# Exploring a nanobody's interface with a MurNAc-LAA domain

The target is a MurNAc-LAA domain-containing protein from Bacteria candidate phyla.

Target sequence: MDFIIKNLQKSVVTVSREIGYVVIDTAPSGQYNLVRRLDRDNYPRFHVYLKQQGIDFIFSLHLDQKKPVYRGAHAHSGEYFGPVVEGEADRIKSIL

Starting nanobody, numbered sequentially along the chain: EVQLVESGGGLVQAGGSLRLSCVASGISVSTNVLAWYRQPPGNERDWVATISQLRINYADSVKGRFTVSRDNAKNTLYLQMNSLEPEDTATYYCWDNNNVIWGQGTLVTVSS

The predicted pose of the binder on its target:
Amino acid sequence: MDFIIKNLQKSVVTVSREIGYVVIDTAPSGQYNLVRRLDRDNYPRFHVYLKQQGIDFIFSLHLDQKKPVYRGAHAHSGEYFGPVVEGEADRIKSIL
Amino acid sequence: EVQLVESGGGLVQAGGSLRLSCVASGISVSTNVLAWYRQPPGNERDWVATISQLRINYADSVKGRFTVSRDNAKNTLYLQMNSLEPEDTATYYCWDNNNVIWGQGTLVTVSS
């Protein structure tokens, strides 16, 4: 799920802290890889690719389940993940 | 401190109804993104429903049978479960997405 928050005028570090995400990686292009767990286990977790574009922030939000299945081109439970991801996007937009 | 306490679980016959409660403290049920999950015996935790300020979403398996509501004055989230079936047997958890806090759970057993 992709969405943009415009005119945020905050650092990525401040944004990640405010929404409760941990930075796990940074690409040379300046894209940040953020995660937020739903429980004590490393999975399932929310995953955000965050890119700053001027004063705007582009969010690419999805839910990481457990270890990927090597077979099956189809996402399992895609319908269930869509609504859960939508709720997380609602939460992020309400904070920022 | 943030705390969620579920109640209202029990034994019910198939076709019956139950209402679960999740009493919150340290947060506001009116503003937070809250959810119900369930864990059937020996299985993974499954998403049931989510409520935000903008919407309420349900898993396909419970649509039309389960209803989420909240009472802001009591700071309580409800799950009304109708037309219960044996496959609804699980421990039901309330979850606060804003703080990543889970309740202790309440057991629902649906007998055939």

Nothing here is measured in a lab: every structure and outcome is a computed prediction.

## Trial 1: N57V and W95M

Is there any binding penalty from N57V with W95M?

Prediction: Yes, a large one.

In the starting design, our incumbent, CDR2 residue N57 rests on target P83 and hydrogen-bonds to E86. W95, in CDR3, touches target L38 and F46 and hydrogen-bonds to the L38 backbone. Neither new side chain can donate a hydrogen bond, which may explain why the variant finds no reliable pose.

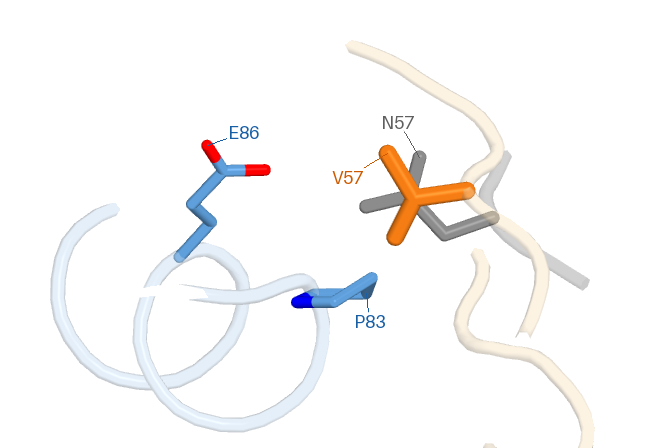
N57V beside target P83 and E86, with the old side chain gray, the new one orange and target residues blue. Each close-up shows one of several predicted models, with close polar atoms joined by dashes; a bond that most other predictions lack is treated as absent in the text.

## Trial 2: V33N and N97I

True or false: V33N with N97I would boost affinity for the target.

Prediction: False; affinity falls sharply.

V33, in CDR1, lies against G87 and R91 on a target helix. N97, in CDR3, hydrogen-bonds to target R36 and E88 and touches R91. The pair makes a greasy contact polar and a polar one greasy, and either mismatch could account for the uncertain docking.

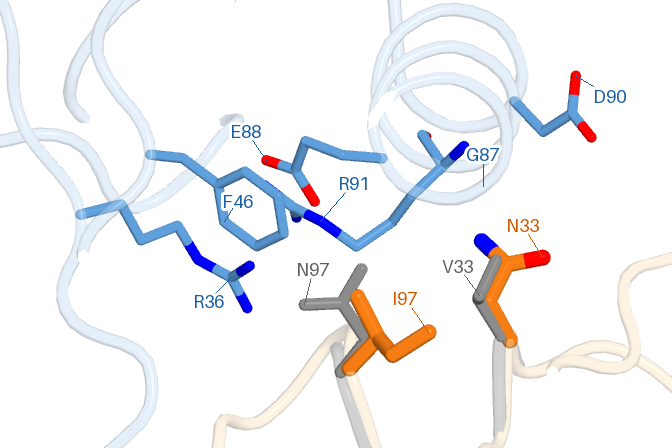
N97I and V33N, overlaid on the incumbent's pose, near target R36, G87, E88 and R91.

## Trial 3: N98W

Does N98W weaken or strengthen the association?

Prediction: It weakens it greatly.

N98, in CDR3, leans on target R91 while its backbone hydrogen-bonds to R36. No dependable pose emerges with tryptophan. Any residue supplies a backbone, so the large ring may be crowding the site or bending the loop.

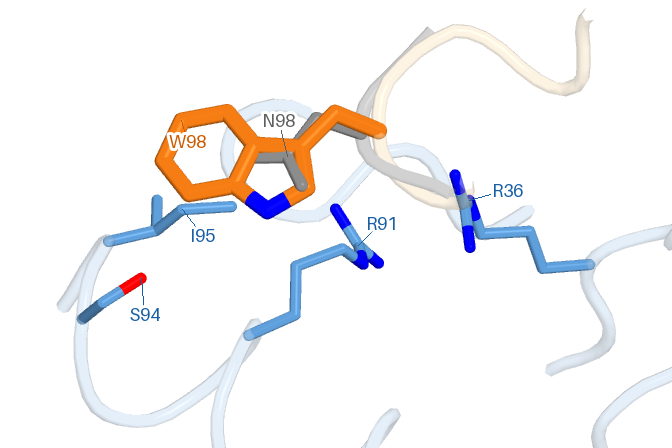
N98W with target R36, R91, S94 and I95.

## Trial 4: L54I and V100Y

Do L54I and V100Y carry a binding cost?

Prediction: Yes, a heavy one.

L54, in CDR2, sits against target D90, and V100, in CDR3, against L38 in a target loop. Isoleucine moves a branch closer to the backbone, and tyrosine adds considerable bulk. Either could spoil the fit, and the complex cannot be modelled with confidence.

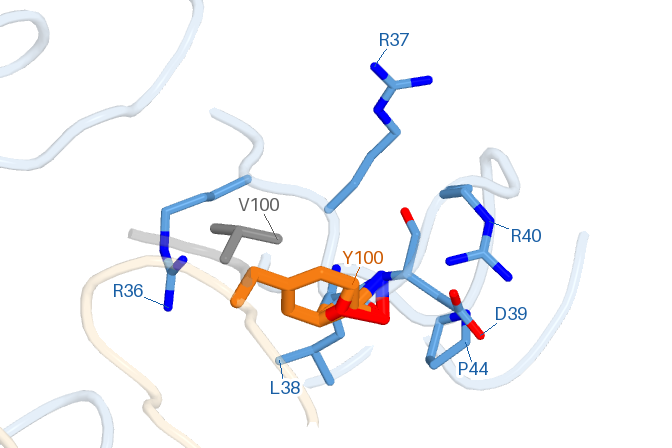
V100Y near target R37, L38 and D39.

## Trial 5: S52K and R55Q

True or false: S52K with R55Q would tighten binding.

Prediction: False; binding is far weaker.

Both CDR2 residues face the acidic side of the target helix: S52 hydrogen-bonds to D90, and R55 forms salt bridges with E86 and D90. The pair relocates a positive charge and leaves no convincing pose, suggesting that placement matters beyond net charge.

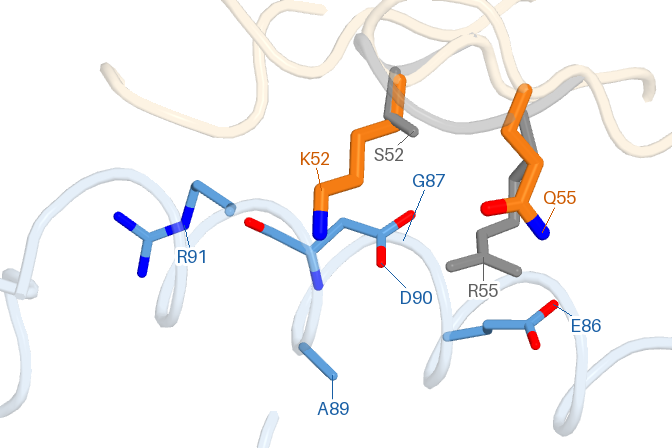
S52K and R55Q, overlaid on the incumbent's pose, near target E86 and D90.

## Trial 6: L54D and R55Y

Do L54D and R55Y loosen or tighten the complex?

Prediction: They loosen it substantially.

Aspartate puts a negative charge where L54 touches target D90, and tyrosine cannot form R55's salt bridges to E86 and D90. Repulsion and lost attraction are both plausible reasons that the variant has no clear docking position.

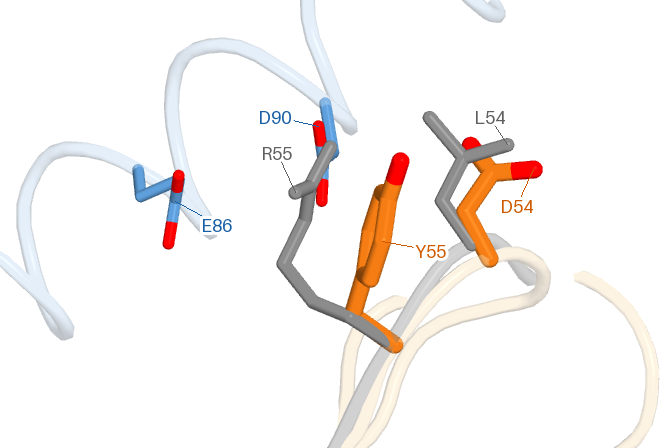
R55Y and L54D, overlaid on the incumbent's pose, with target E86 and D90.

## Trial 7: N57I, N97W and V100E

Is there a binding penalty from N57I, N97W and V100E together?

Prediction: Yes, a severe one.

Isoleucine cannot make N57's hydrogen bond to target E86. Tryptophan brings bulk to N97's polar site by target R36 and E88, and glutamate puts a charge against target L38. The pose becomes unreliable, with no way to single out a cause.

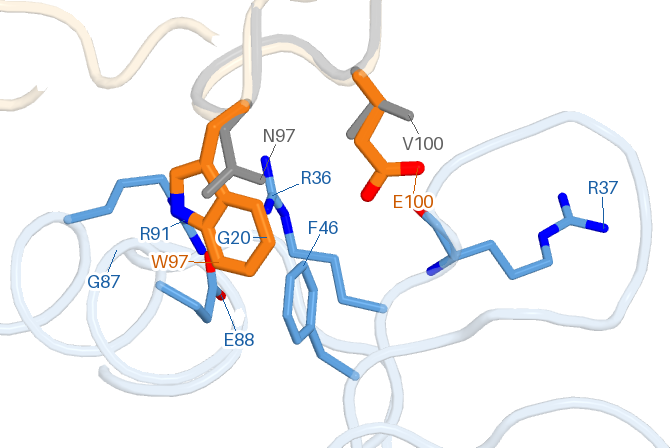
N97W and V100E, overlaid on the incumbent's pose, near target R36, R37, F46 and E88.

## Trial 8: R55K

True or false: R55K would raise affinity.

Prediction: False; affinity drops steeply.

Lysine keeps the positive charge, yet yields no trustworthy pose. Arginine is longer and ends in a flat group with several hydrogen-bond donors, which probably helps it span target E86 and D90. Charge alone appears insufficient.

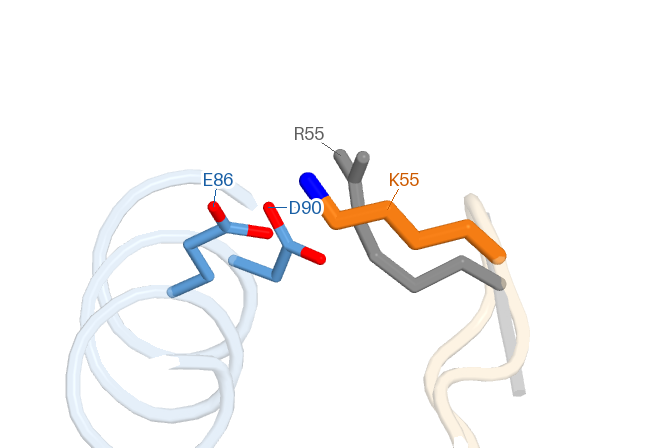
R55K with target E86 and D90.

## Trial 9: L54K, N57Y and N98T

Do L54K, N57Y and N98T weaken or strengthen the association?

Prediction: They weaken it, though less drastically than the earlier substitutions.

Lysine at 54 could attract target D90. However, tyrosine is much larger than the N57 that fits by target P83 and E86, and threonine adds branching where N98 meets target R36 and R91. With no firm pose, the milder loss remains unexplained.

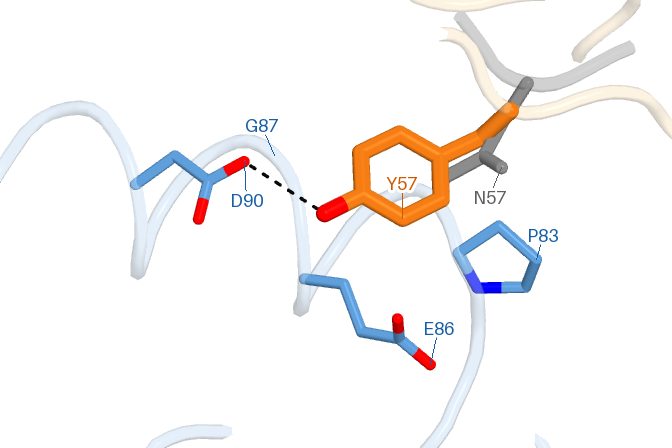
N57Y near target P83, E86, G87 and D90.

## Trial 10: S52T and L54T

Does binding pay a price for S52T with L54T?

Prediction: Yes, a large one.

Threonine preserves the hydroxyl that S52 offers target D90, but at 54 it shortens the leucine resting on that same aspartate. The pair gives no credible pose, and this trial alone cannot separate the two effects.

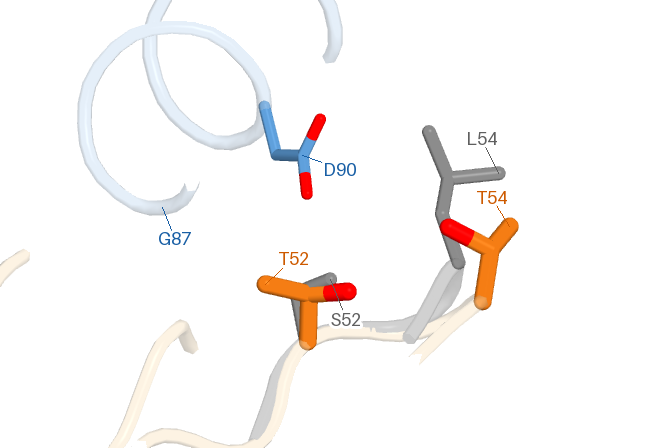
S52T and L54T, overlaid on the incumbent's pose, with target G87 and D90.

## Trial 11: N57V, W95M and V100Q

True or false: N57V, W95M and V100Q would improve affinity.

Prediction: False; affinity is much lower.

This repeats trial 1, with its loss of side chains that hydrogen-bond to target E86 and L38, and adds a polar glutamine where V100 touches L38. The addition does not restore a reliable pose.

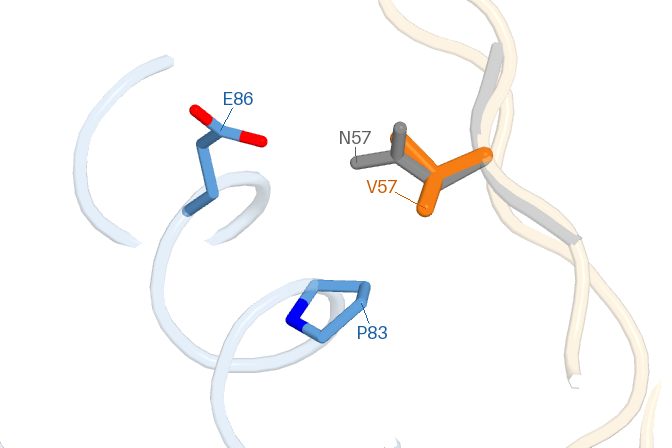
N57V, overlaid on the incumbent's pose, with target P83 and E86.

## Trial 12: N98P

Does N98P loosen or tighten binding?

Prediction: It loosens it considerably.

Proline constrains the backbone just where N98 hydrogen-bonds to target R36, and the docking becomes uncertain. Together with N98W, this suggests that the CDR3 loop needs a particular shape to meet target R36 and R91.

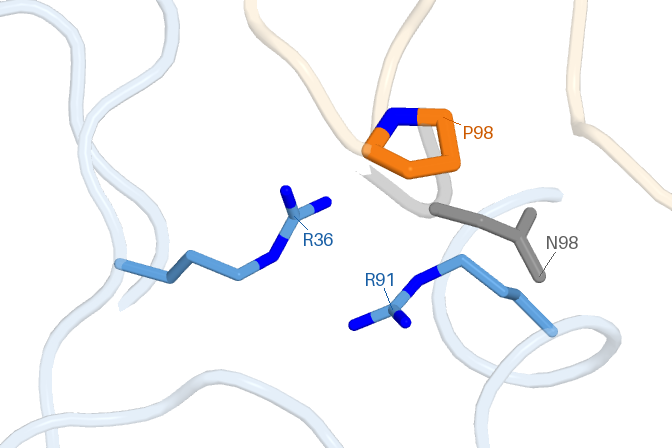
N98P with target R36 and R91.

## Trial 13: S52T

Is there any binding penalty from S52T alone?

Prediction: None; it's a bonus.

Like serine, T52 touches target D90 and hydrogen-bonds to it. Those contacts don't explain the gain, though the extra methyl may steady the hydroxyl. The result also points to L54T as the liability in trial 10. S52T is carried forward in the new incumbent.

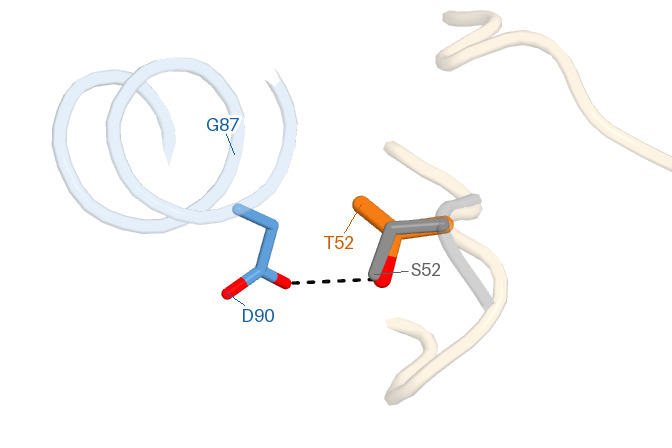
S52T with target G87 and D90.

## Trial 14: R55E and N97D

True or false: R55E with N97D would strengthen binding.

Prediction: False; binding weakens sharply.

In this incumbent, R55 forms a salt bridge with target D90, and N97 still hydrogen-bonds to target R36 and E88. Each substitution sets an acid beside a target acid, so repulsion is a likely reason that no dependable pose appears.

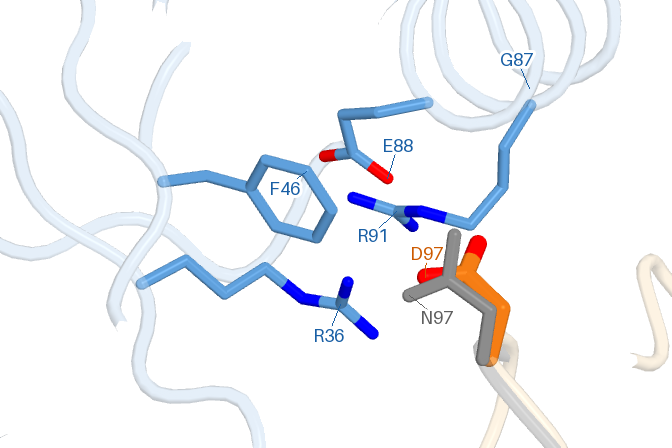
N97D, overlaid on the incumbent's pose, near target R36, E88 and R91.

## Trial 15: N57Y and N98Y

Do N57Y and N98Y weaken or strengthen the complex?

Prediction: They weaken it greatly.

Two compact amides become aromatic rings, one by target P83 and E86, the other by target R36 and R91. The variant cannot be docked convincingly. As with earlier replacements, asparagine's shape and polarity seem hard to match at these sites.

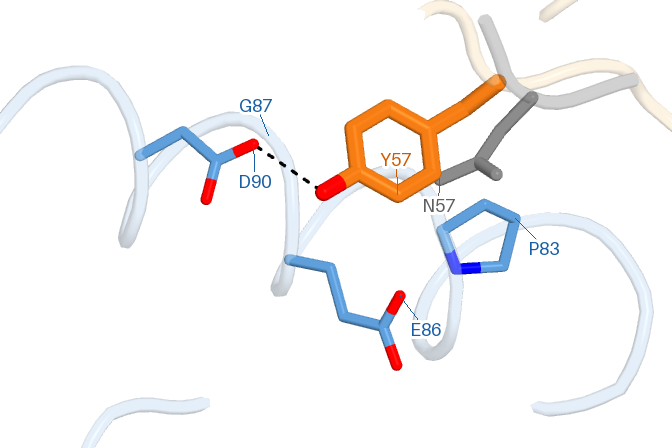
N57Y with target P83, E86, G87 and D90.

## Trial 16: A59N and N97H

Do A59N and N97H cost any affinity?

Prediction: No, they add some.

Position 59, in CDR2, has no consistent target contact before or after. H97 keeps the hydrogen bond to target E88 and gives up R36 and R91, settling against F46, V84 and E88. A polar ring plausibly suits this partly greasy site, though neither substitution is tested alone.

The pose shifts too. Binder Q53 gains a hydrogen bond to target S94, and L54 reaches target K93. Framework R45 loses its salt bridge to target D39, while W47 leaves target V84 and N57 stops resting on target P83. Both substitutions join the incumbent.

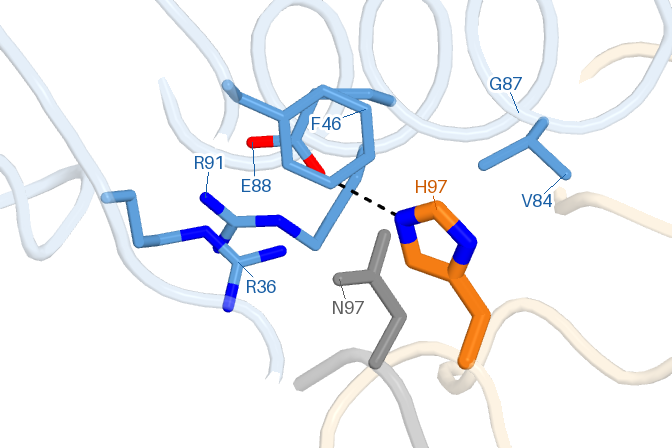
N97H near target R36, F46, V84 and E88.

## Trial 17: W95F

True or false: W95F would boost affinity.

Prediction: False; affinity falls a long way.

In the shifted pose, W95 no longer touches the target consistently, yet the smaller phenylalanine leaves the docking unresolved. The contacts don't explain this loss.

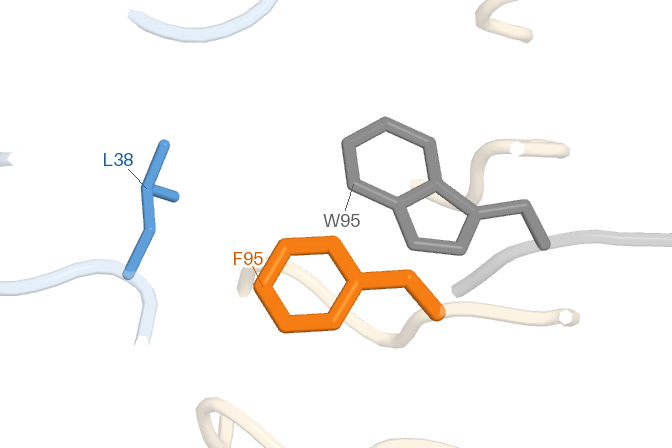
W95F with target L38.

## Trial 18: L54P

Does L54P weaken or strengthen the association?

Prediction: It weakens it severely.

L54 now lies against target D90 and K93. Proline shortens that reach and restricts the backbone between T52 and R55, which both serve the acidic site. No reliable pose results, perhaps because leucine helps position this stretch of CDR2.

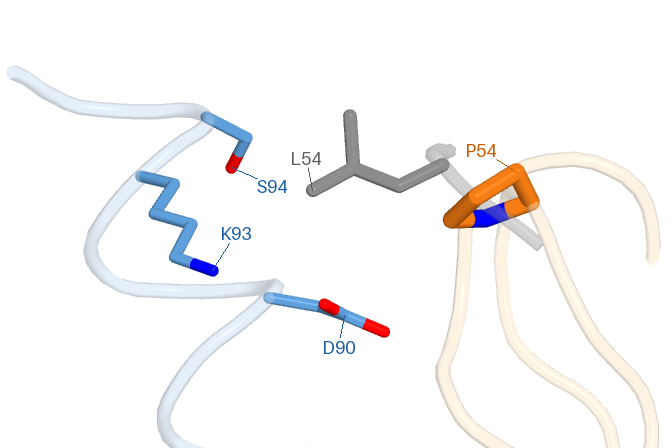
L54P with target D90, K93 and S94.

## Trial 19: S28D, W95F and H97Q

Is there a binding penalty from S28D, W95F and H97Q?

Prediction: None; binding improves.

Position 28, in CDR1, makes no lasting target contact either way. F95 meets target L38, where W95 had no regular partner. Q97 no longer rests on target V84 but keeps the F46 contact and E88 hydrogen bond, and its backbone bonds to R36.

The pose shifts again. Binder R45 regains its salt bridge to target D39, W47 returns to target V84 and R55 rests on target E86. Binder V33 loses target G87, and Q53 loses target S94. W95F is harmful alone in trial 17, so its effect seems to depend on its companions. All three substitutions are kept, with none credited individually.

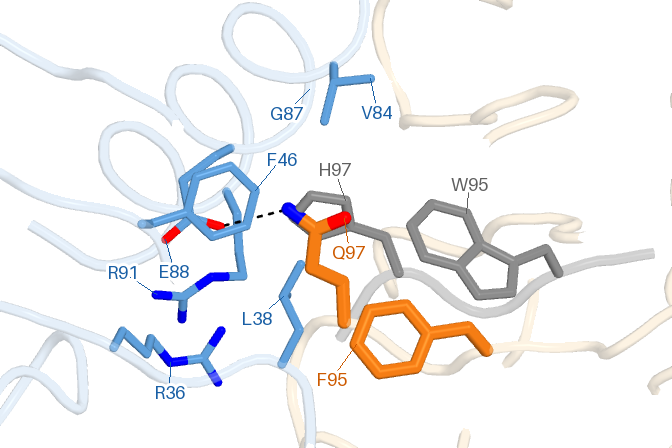
H97Q and W95F near target R36, L38, F46 and E88.

## What this target wants

The best design comes from trial 19 and differs from the start by S28D, S52T, A59N, W95F and N97Q. It is predicted to bind far better than the start, although its modelled interface is only moderately confident.

Final sequence: EVQLVESGGGLVQAGGSLRLSCVASGIDVSTNVLAWYRQPPGNERDWVATITQLRINYNDSVKGRFTVSRDNAKNTLYLQMNSLEPEDTATYYCFDQNNVIWGQGTLVTVSS

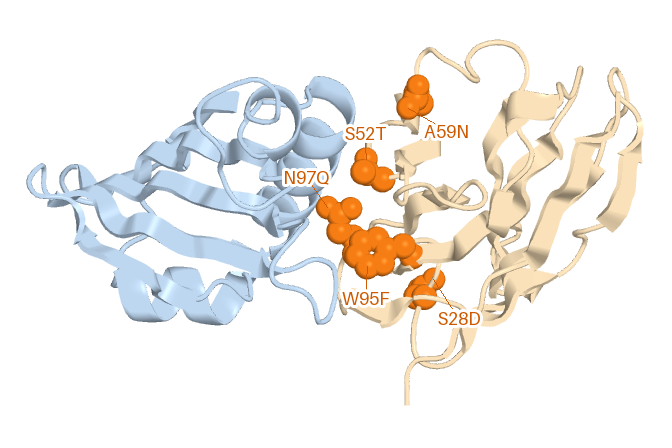
The final complex, with the target pale blue, the binder pale orange and side chains that differ from the start as orange spheres.

Along the target helix, the predictions favor a small hydroxyl at binder position 52, preferably threonine, and leucine at 54, both against D90. They favor arginine at 55 to bridge target E86 and D90, and asparagine at 57 to hydrogen-bond with target E86 and the P83 backbone. Binder V33 and W47 add packing against target R91 and P83/V84, respectively.

In CDR3, they favor a mid-sized polar residue at 97, such as glutamine or histidine, that can bond to target E88 while touching F46. N98 is best left beside target R36 and R91. Target L38 takes nonpolar partners in V100 and an aromatic at 95, where phenylalanine succeeds only alongside S28D and H97Q. Framework W102 and R45 hold the same target loop through the L38 backbone and D39.

The clearest predicted liabilities are lysine at 55, proline at 54 or 98, and tryptophan at 98. Acids facing target E86, E88 or D90 also look best avoided, although that evidence comes only from combined substitutions.